Student: The target is a type II toxin-antitoxin system RelE/ParE family toxin from a Gammaproteobacteria bacterium.

Target sequence: MVVRPSTIPRSVLGPAVWHPRAANLRANSVALRWTQSAYGDLRRLYDFLEPVNPGAAIRAVRLIVNRIERIPPQPRLGERLPRFGPREVRRVLVAKYEIRYELTDSDVVVLRIFHAREDR

Starting nanobody: QVQLVESGGGLVQAGGSLRLSCAASGRTSDLESMGWFRQAQGKEREFVATIRLSDGRTYYTNSVKGRFTISRDDATNTVYLQMNSLKPEDTAIYYCAAVHFTPRSDYGNFSLYFYWGQGTQVTVSS

Predicted starting complex, target first:
């Protein structure tokens, strides 16, 4: 699944996350945003697992959300996916899940969330 | 599985107060966030208030700050919305929402909440 920059409407992005660096300093902030596809992926992954194993479903969404929220402090620790060309698209892994995100000038944009067994 | 049941809605004159209740049942020990959204006729569902159940931290949309208070009673698995100084523009169906994780930056986005009540009508007459 590939998200192109021209297909992300501003109206579907969630609120920006302000992530301060050092108290009283505002030199470098990285906002965190989600596409509607990313929200939908999170819900889909939960809905798939919940009827079979509710505890695992809860643990999975917690792991994913917590990992996403840890991207902005070090946004380039994820593996770059060079096939996206000039866009800086990266991925991080948590358990069986891949979180695909784009790093722009000042934003981390969560694009997609995949299970490891999905064709990607 | 979590079920949410709202109560406390009704008709009130402008300047009045109402207290909404949301009782949660089912797998409630794993909930981490609960909150209120509202939907006026012909408008999109909008965020009102949320509470993080682990530490009680609260967040509000700007139009209700100072007038509405969200709170919880862990003994009864109930979240409340105390609504004071009500205005006609507060007229809406109020929905309780909940989820098993803590929305931090996105607490106002209804797409992050997995469980919803059926809503309770609040009507504020002028």
């Amino acid at each position: 699944m590939v998200v192109r920059p021209s297909t992300i409407p501003r109206s579907v992005l969630g609120p920006a996350v302000w992530h301060p660096r050092a108290a009283n300093l505002r030199a470098n902030s990285v906002a965190l945003r989600w596409t509607q596809s990313a929200y939908g992926d999170l819900r889909r992954l939960y809905d798939f697992l919940e009827p079979v194993n509710p505890g695992a479903a809860i643990r999975a969404v917690r792991l994913i959300v917590n990992r996403i929220e840890r991207i902005p402090p070090q946004p380039r620790l994820g593996e770059r996916l060079p096939r996206f060309g000039p866009r800086e698209v990266r991925r991080v892994l948590v358990a069986k899940y891949e979180i695909r995100y784009e790093l722009t000038d000042s934003d981390v944009v969560v694009l997609r969330i995949f299970h490891a067994r999905e064709d990607r | 599985q979590v079920q949410l049941v709202e109560s406390g809605g009704g008709l009130v004159q402008a300047g009045g107060s109402l207290r909404l209740s949301c009782a949660a049942s089912g797998r409630t020990s794993d909930l981490e966030s609960m909150g209120w959204f509202r939907q006026a006729q012909g408008k999109e569902r909008e965020f009102v208030a949320t509470i993080r159940l682990s530490d009680g931290r609260t967040y509000y949309t700007n139009s209700v700050k100072g007038r509405f208070t969200i709170s919880r009673d862990d003994a009864t698995n109930t979240v409340y919305l105390q609504m004071n100084s009500l205005k006609p523009e507060d007229t809406a169906i109020y929905y309780c929402a909940a989820v098993h994780f803590t929305p931090r930056s996105d607490y106002g986005n209804f797409s992050l909440y997995f469980y919803w009540g059926q809503g309770t009508q609040v009507t504020v007459s002028s």

Tutor: Every structure and change in binding described here is predicted rather than measured.

Student: Numbering the nanobody sequentially, what does L to V at position 112, in CDR3, do?

Tutor: It scores level with the start, which remains the working design. Valine lies against target Y39 as leucine does. The binder shifts, gaining a backbone hydrogen bond between its F114 and target R43, while its E32 and N109 lose their packing against target R62 and Y39, respectively. These changes may cancel out.

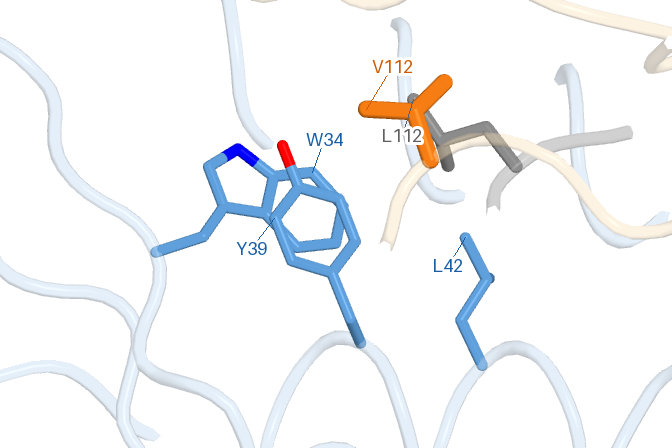
L to V at position 112 near target W34, Y39 and L42, with the old side chain gray, the new one orange and target residues blue. These views use one predicted model apiece and draw its polar contacts as dashes; the text counts only contacts that most of the models share.

Student: What about S to K at position 111 with L to I at position 112?

Tutor: That variant is predicted to bind worse. Both positions still touch target Y39, and lysine also reaches target Q36 as the binder moves. The contacts don't explain the decline.

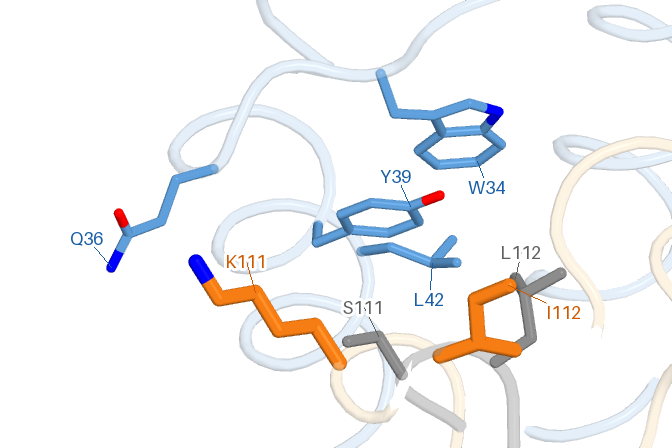
S to K at position 111 and L to I at position 112, near target Q36 and Y39.

Student: And S to R at position 111 alone?

Tutor: This is expected to be a stronger binder, and it becomes the working design. Serine touches only target Y39, whereas arginine spans Y39 and Q36, so its reach may help. Lysine reaches both too, so either arginine's flat guanidinium group suits this surface better or the accompanying isoleucine holds that variant back.

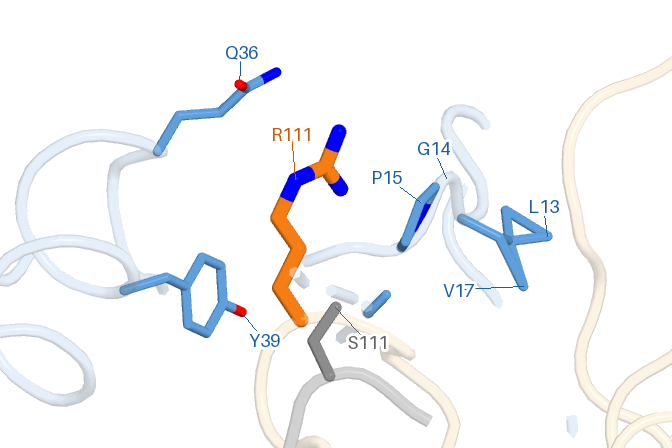
S to R at position 111, with target residues including Q36 and Y39.

Student: In CDR1, how does D to N at position 30 fare?

Tutor: It scores about the same and isn't kept. Both residues rest against target I58 and make a backbone hydrogen bond with target R62, so the negative charge seems dispensable.

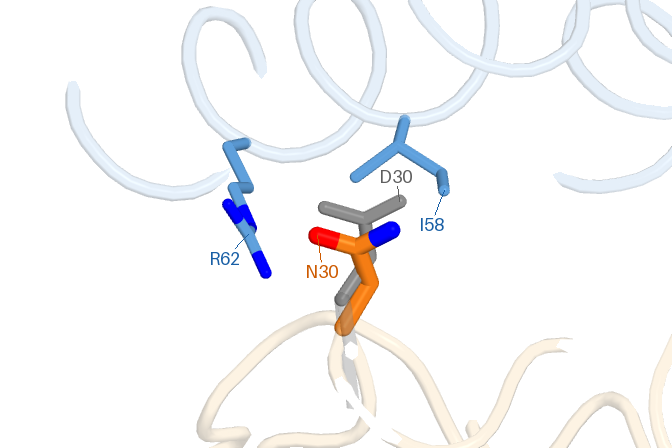
D to N at position 30, beside target I58 and R62.

Student: And nearby, E to L at position 32?

Tutor: The calculation has no real preference, so glutamate stays. Leucine gives up the salt bridge to target R62 but still leans against that residue, suggesting that nonpolar contact serves about as well.

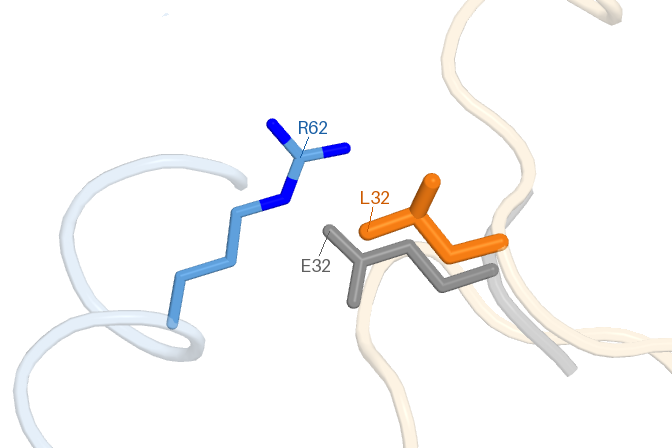
E to L at position 32, beside target R62.

Student: What happens with R to W at position 27 and N to W at position 109?

Tutor: The pair is strongly disfavored by the calculation, and no reliable complex emerges. In the working design, binder R27 touches target P54, while binder N109 lies against target Y39 and hydrogen bonds to it. Tryptophan may be too bulky at either site.

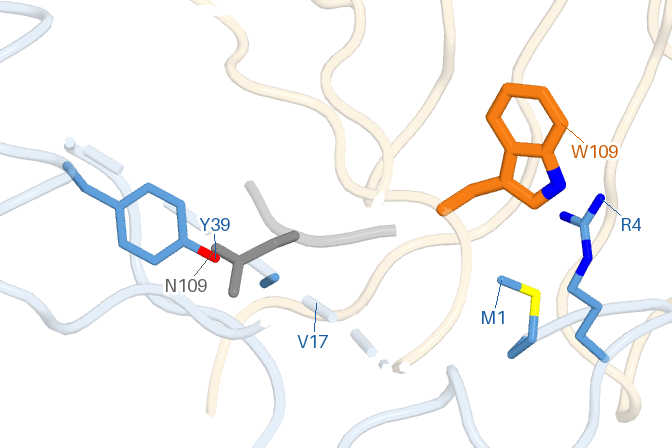
N to W at position 109, overlaid on the earlier design's pose, with target residues including Y39.

Student: How about D to I at position 30 with F to L at position 101?

Tutor: It scores far below the working design, and its placement is uncertain. Binder F101, in CDR3, normally covers the hydrophobic target residues L42, V61 and V65, which the smaller leucine may do poorly. Isoleucine could also disturb position 30's contacts with target I58 and R62.

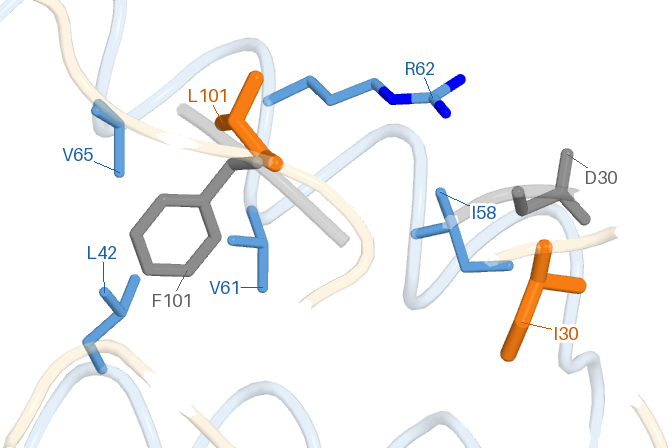
F to L at position 101 and D to I at position 30, with target L42, I58, V61, R62 and V65.

Student: And D to G at position 106 with N to L at position 109?

Tutor: Predicted binding is much worse, with no dependable structure to inspect. Both original CDR3 residues hydrogen bond to target Y39, and neither replacement has a side chain that can. Losing both bonds is a plausible cause.

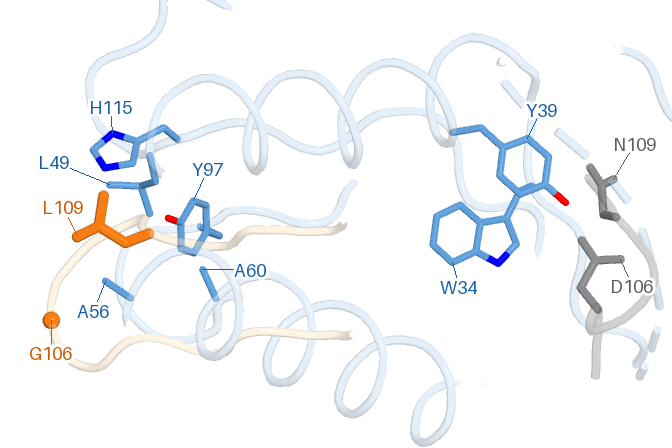
N to L at position 109 and D to G at position 106, overlaid on the earlier pose, with target residues including W34 and Y39.

Student: What about T to S at position 102 with G to Q at position 108?

Tutor: This variant is favored by the calculation, and both substitutions join R111 in the working design. Position 102 only grazes target V65 before and after, and position 108 has no consistent target contact either way. The binder shifts, perhaps through a change in CDR3 shape, but the contacts don't explain the gain or single out either substitution.

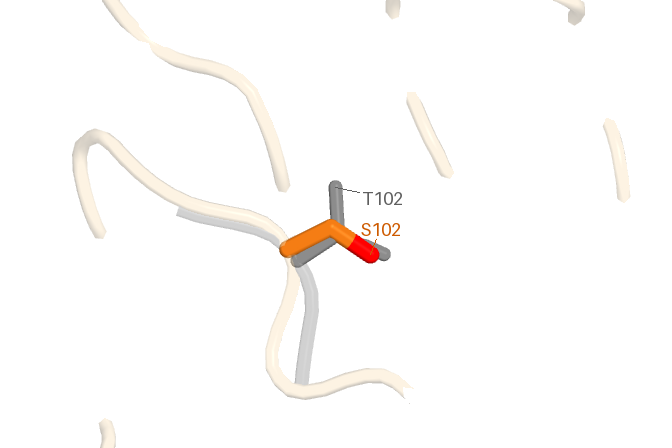
T to S at position 102, with no target residue close enough to draw.

Student: What does F to N at position 114 do?

Tutor: The result is expected to be a far weaker binder, and it can't be placed reliably. The phenylalanine ring sits against target L42, R43 and Y46, a broad surface that small, polar asparagine probably cannot cover.

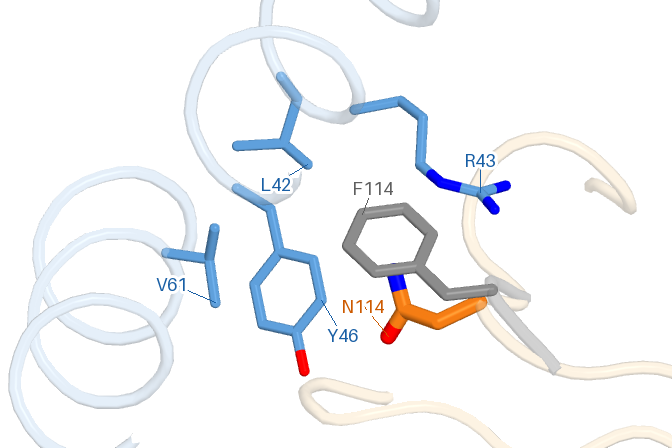
F to N at position 114, overlaid on the earlier pose, with target L42, R43, Y46 and V61.

Student: And R to W at position 104?

Tutor: It scores below the working design. Both side chains contact target E69, though the binder moves. Arginine's charge may suit that acidic neighbor, even though the salt bridge they form in the starting design is absent from the working design.

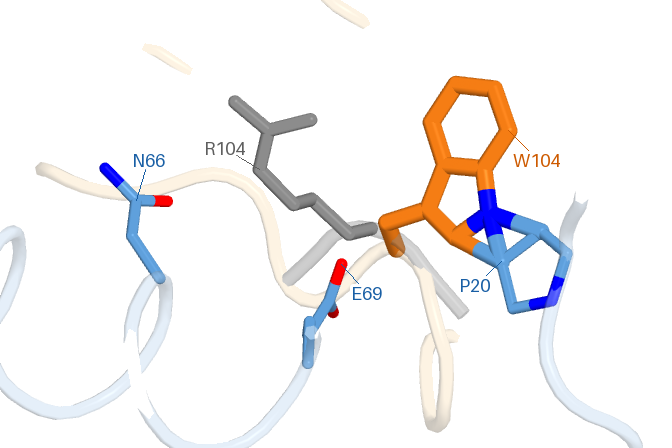
R to W at position 104, near target N66 and E69.

Student: How does D to G at position 106 do on its own?

Tutor: It is predicted to bind worse. The hydrogen bond to target Y39 disappears, and glycine merely brushes target E69. A new backbone hydrogen bond between binder R104 and E69 apparently doesn't compensate. Glycine may also loosen the loop.

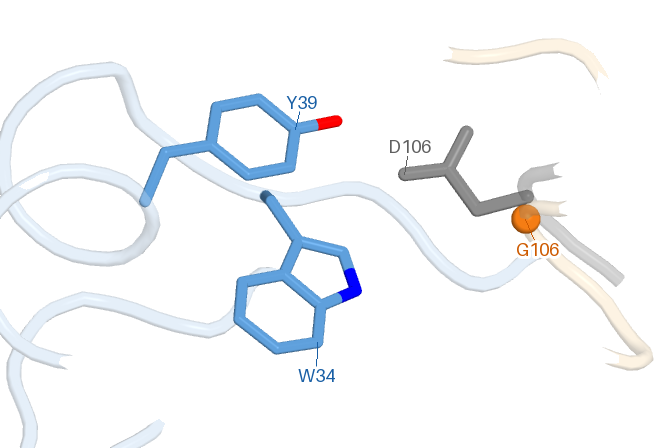
D to G at position 106, with target W34 and Y39.

Student: Suppose R to W at position 104 comes with Q to G at position 108?

Tutor: The calculation disfavors that combination. Tryptophan only skims target E69, where arginine makes fuller contact, and position 108 still has no steady partner. The binder shifts and its R111 gains a hydrogen bond to target Q36, seemingly too little to offset the change.

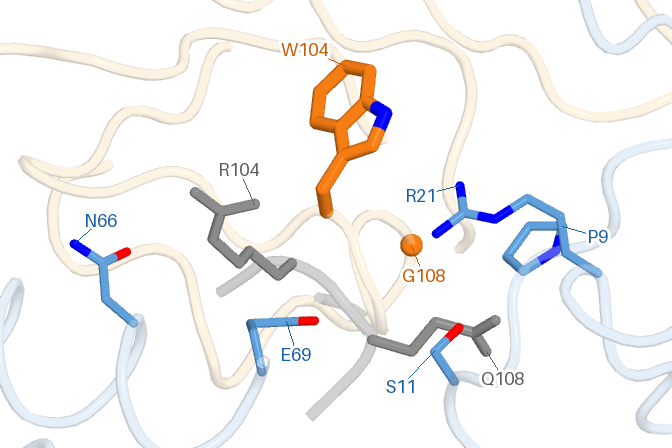
R to W at position 104 and Q to G at position 108, with target residues including N66 and E69.

Student: What about Y to I at position 115?

Tutor: A weaker binder is expected. Tyrosine both rests against target Y46 and hydrogen bonds to it, while isoleucine, lacking the ring and hydroxyl, finds no lasting contact. Binder R27 also loses its contact with target I58 as the complex rearranges.

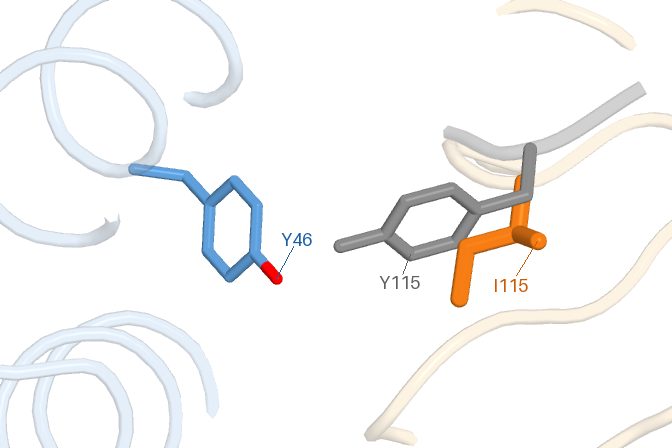
Y to I at position 115, beside target Y46.

Student: And E to L at position 32 together with R to W at position 104?

Tutor: Together they score below the working design. The positions still touch target R62 and E69, respectively, but the R62 salt bridge is gone. The single substitutions point to tryptophan as the likelier cause.

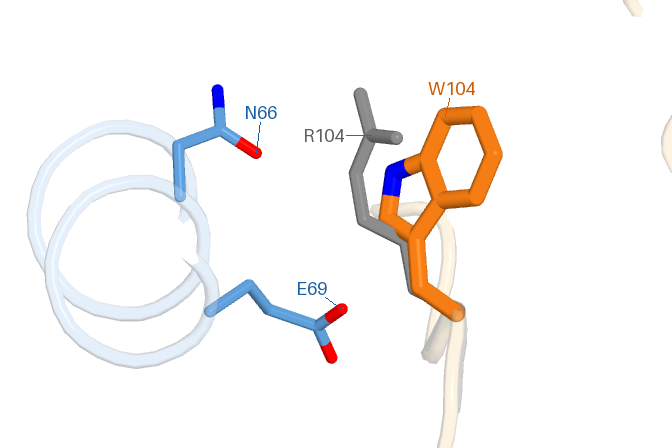
R to W at position 104, with the old binder overlaid on the new pose, near target N66 and E69.

Student: How about D to G at position 106 with Q to G at position 108?

Tutor: This variant is predicted to bind worse. Position 106 trades its hydrogen bond with target Y39 for a glancing contact with target E69, and position 108 stays unengaged. Binder S105 loses its hydrogen bonds to E69, and binder R27 leaves target I58. New hydrogen bonds from binder R104 to E69 and binder R111 to target Q36 apparently don't make up for that.

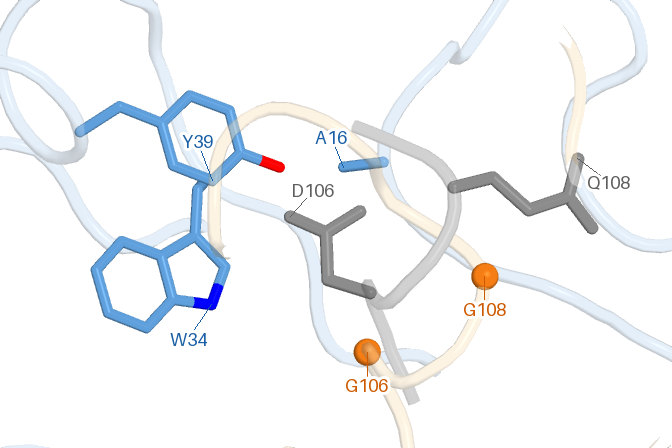
D to G at position 106 and Q to G at position 108, with target A16, W34 and Y39.

Student: And F to S at position 101 with R to V at position 111?

Tutor: It is heavily disfavored by the calculation, leaving no trustworthy binding arrangement. Serine removes the ring that contacts target L42, V61, R62 and V65, and valine probably can't span target Q36 and Y39 as arginine does. Either loss could matter.

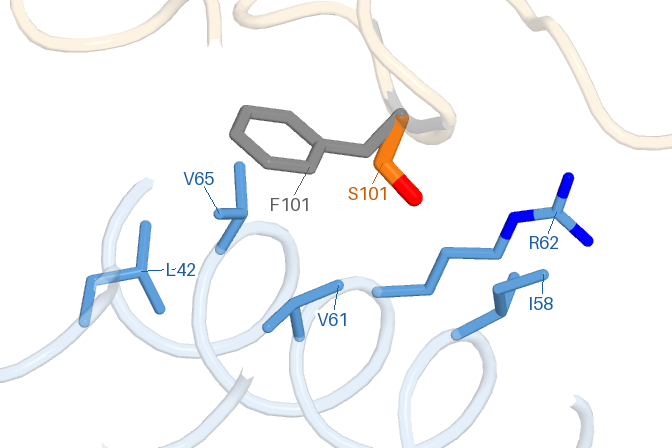
F to S at position 101, overlaid on the earlier pose, with target L42, I58, V61, R62 and V65.

Student: Which design comes out best overall?

Tutor: The one carrying S to R at position 111, T to S at position 102 and G to Q at position 108. It is predicted to bind better than the start, with a confidently modelled interface.

Final sequence: QVQLVESGGGLVQAGGSLRLSCAASGRTSDLESMGWFRQAQGKEREFVATIRLSDGRTYYTNSVKGRFTISRDDATNTVYLQMNSLKPEDTAIYYCAAVHFSPRSDYQNFRLYFYWGQGTQVTVSS

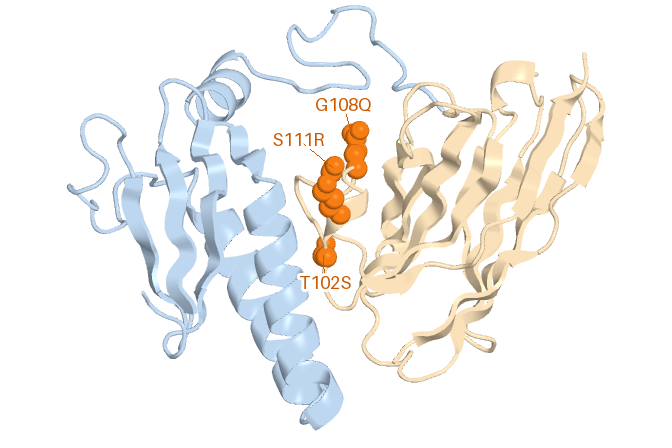
The final complex, with the target pale blue, the binder pale orange and side chains that differ from the start as orange spheres.

Student: So what does this target want from a binder?

Tutor: The predictions favor aromatic CDR3 residues against its helices: binder F101 on target L42, V61 and V65, F114 on target L42, R43 and Y46, and Y115 on target Y46. The case for F101 rests on paired substitutions. Binder H100 also contacts target Y46, I58 and R62, but is untested.

Around target Y39, they favor hydrogen bonding from binder D106 and probably N109, plus an arginine at 111 that reaches target Q36. Near target E69, they prefer arginine to tryptophan at 104. Binder S102 and Q108 are favored as a pair, while asparagine at 30, leucine at 32 and valine at 112 are each tolerated. The predictions argue against swapping the aromatic rings for smaller side chains or removing the polar partners of target Y39.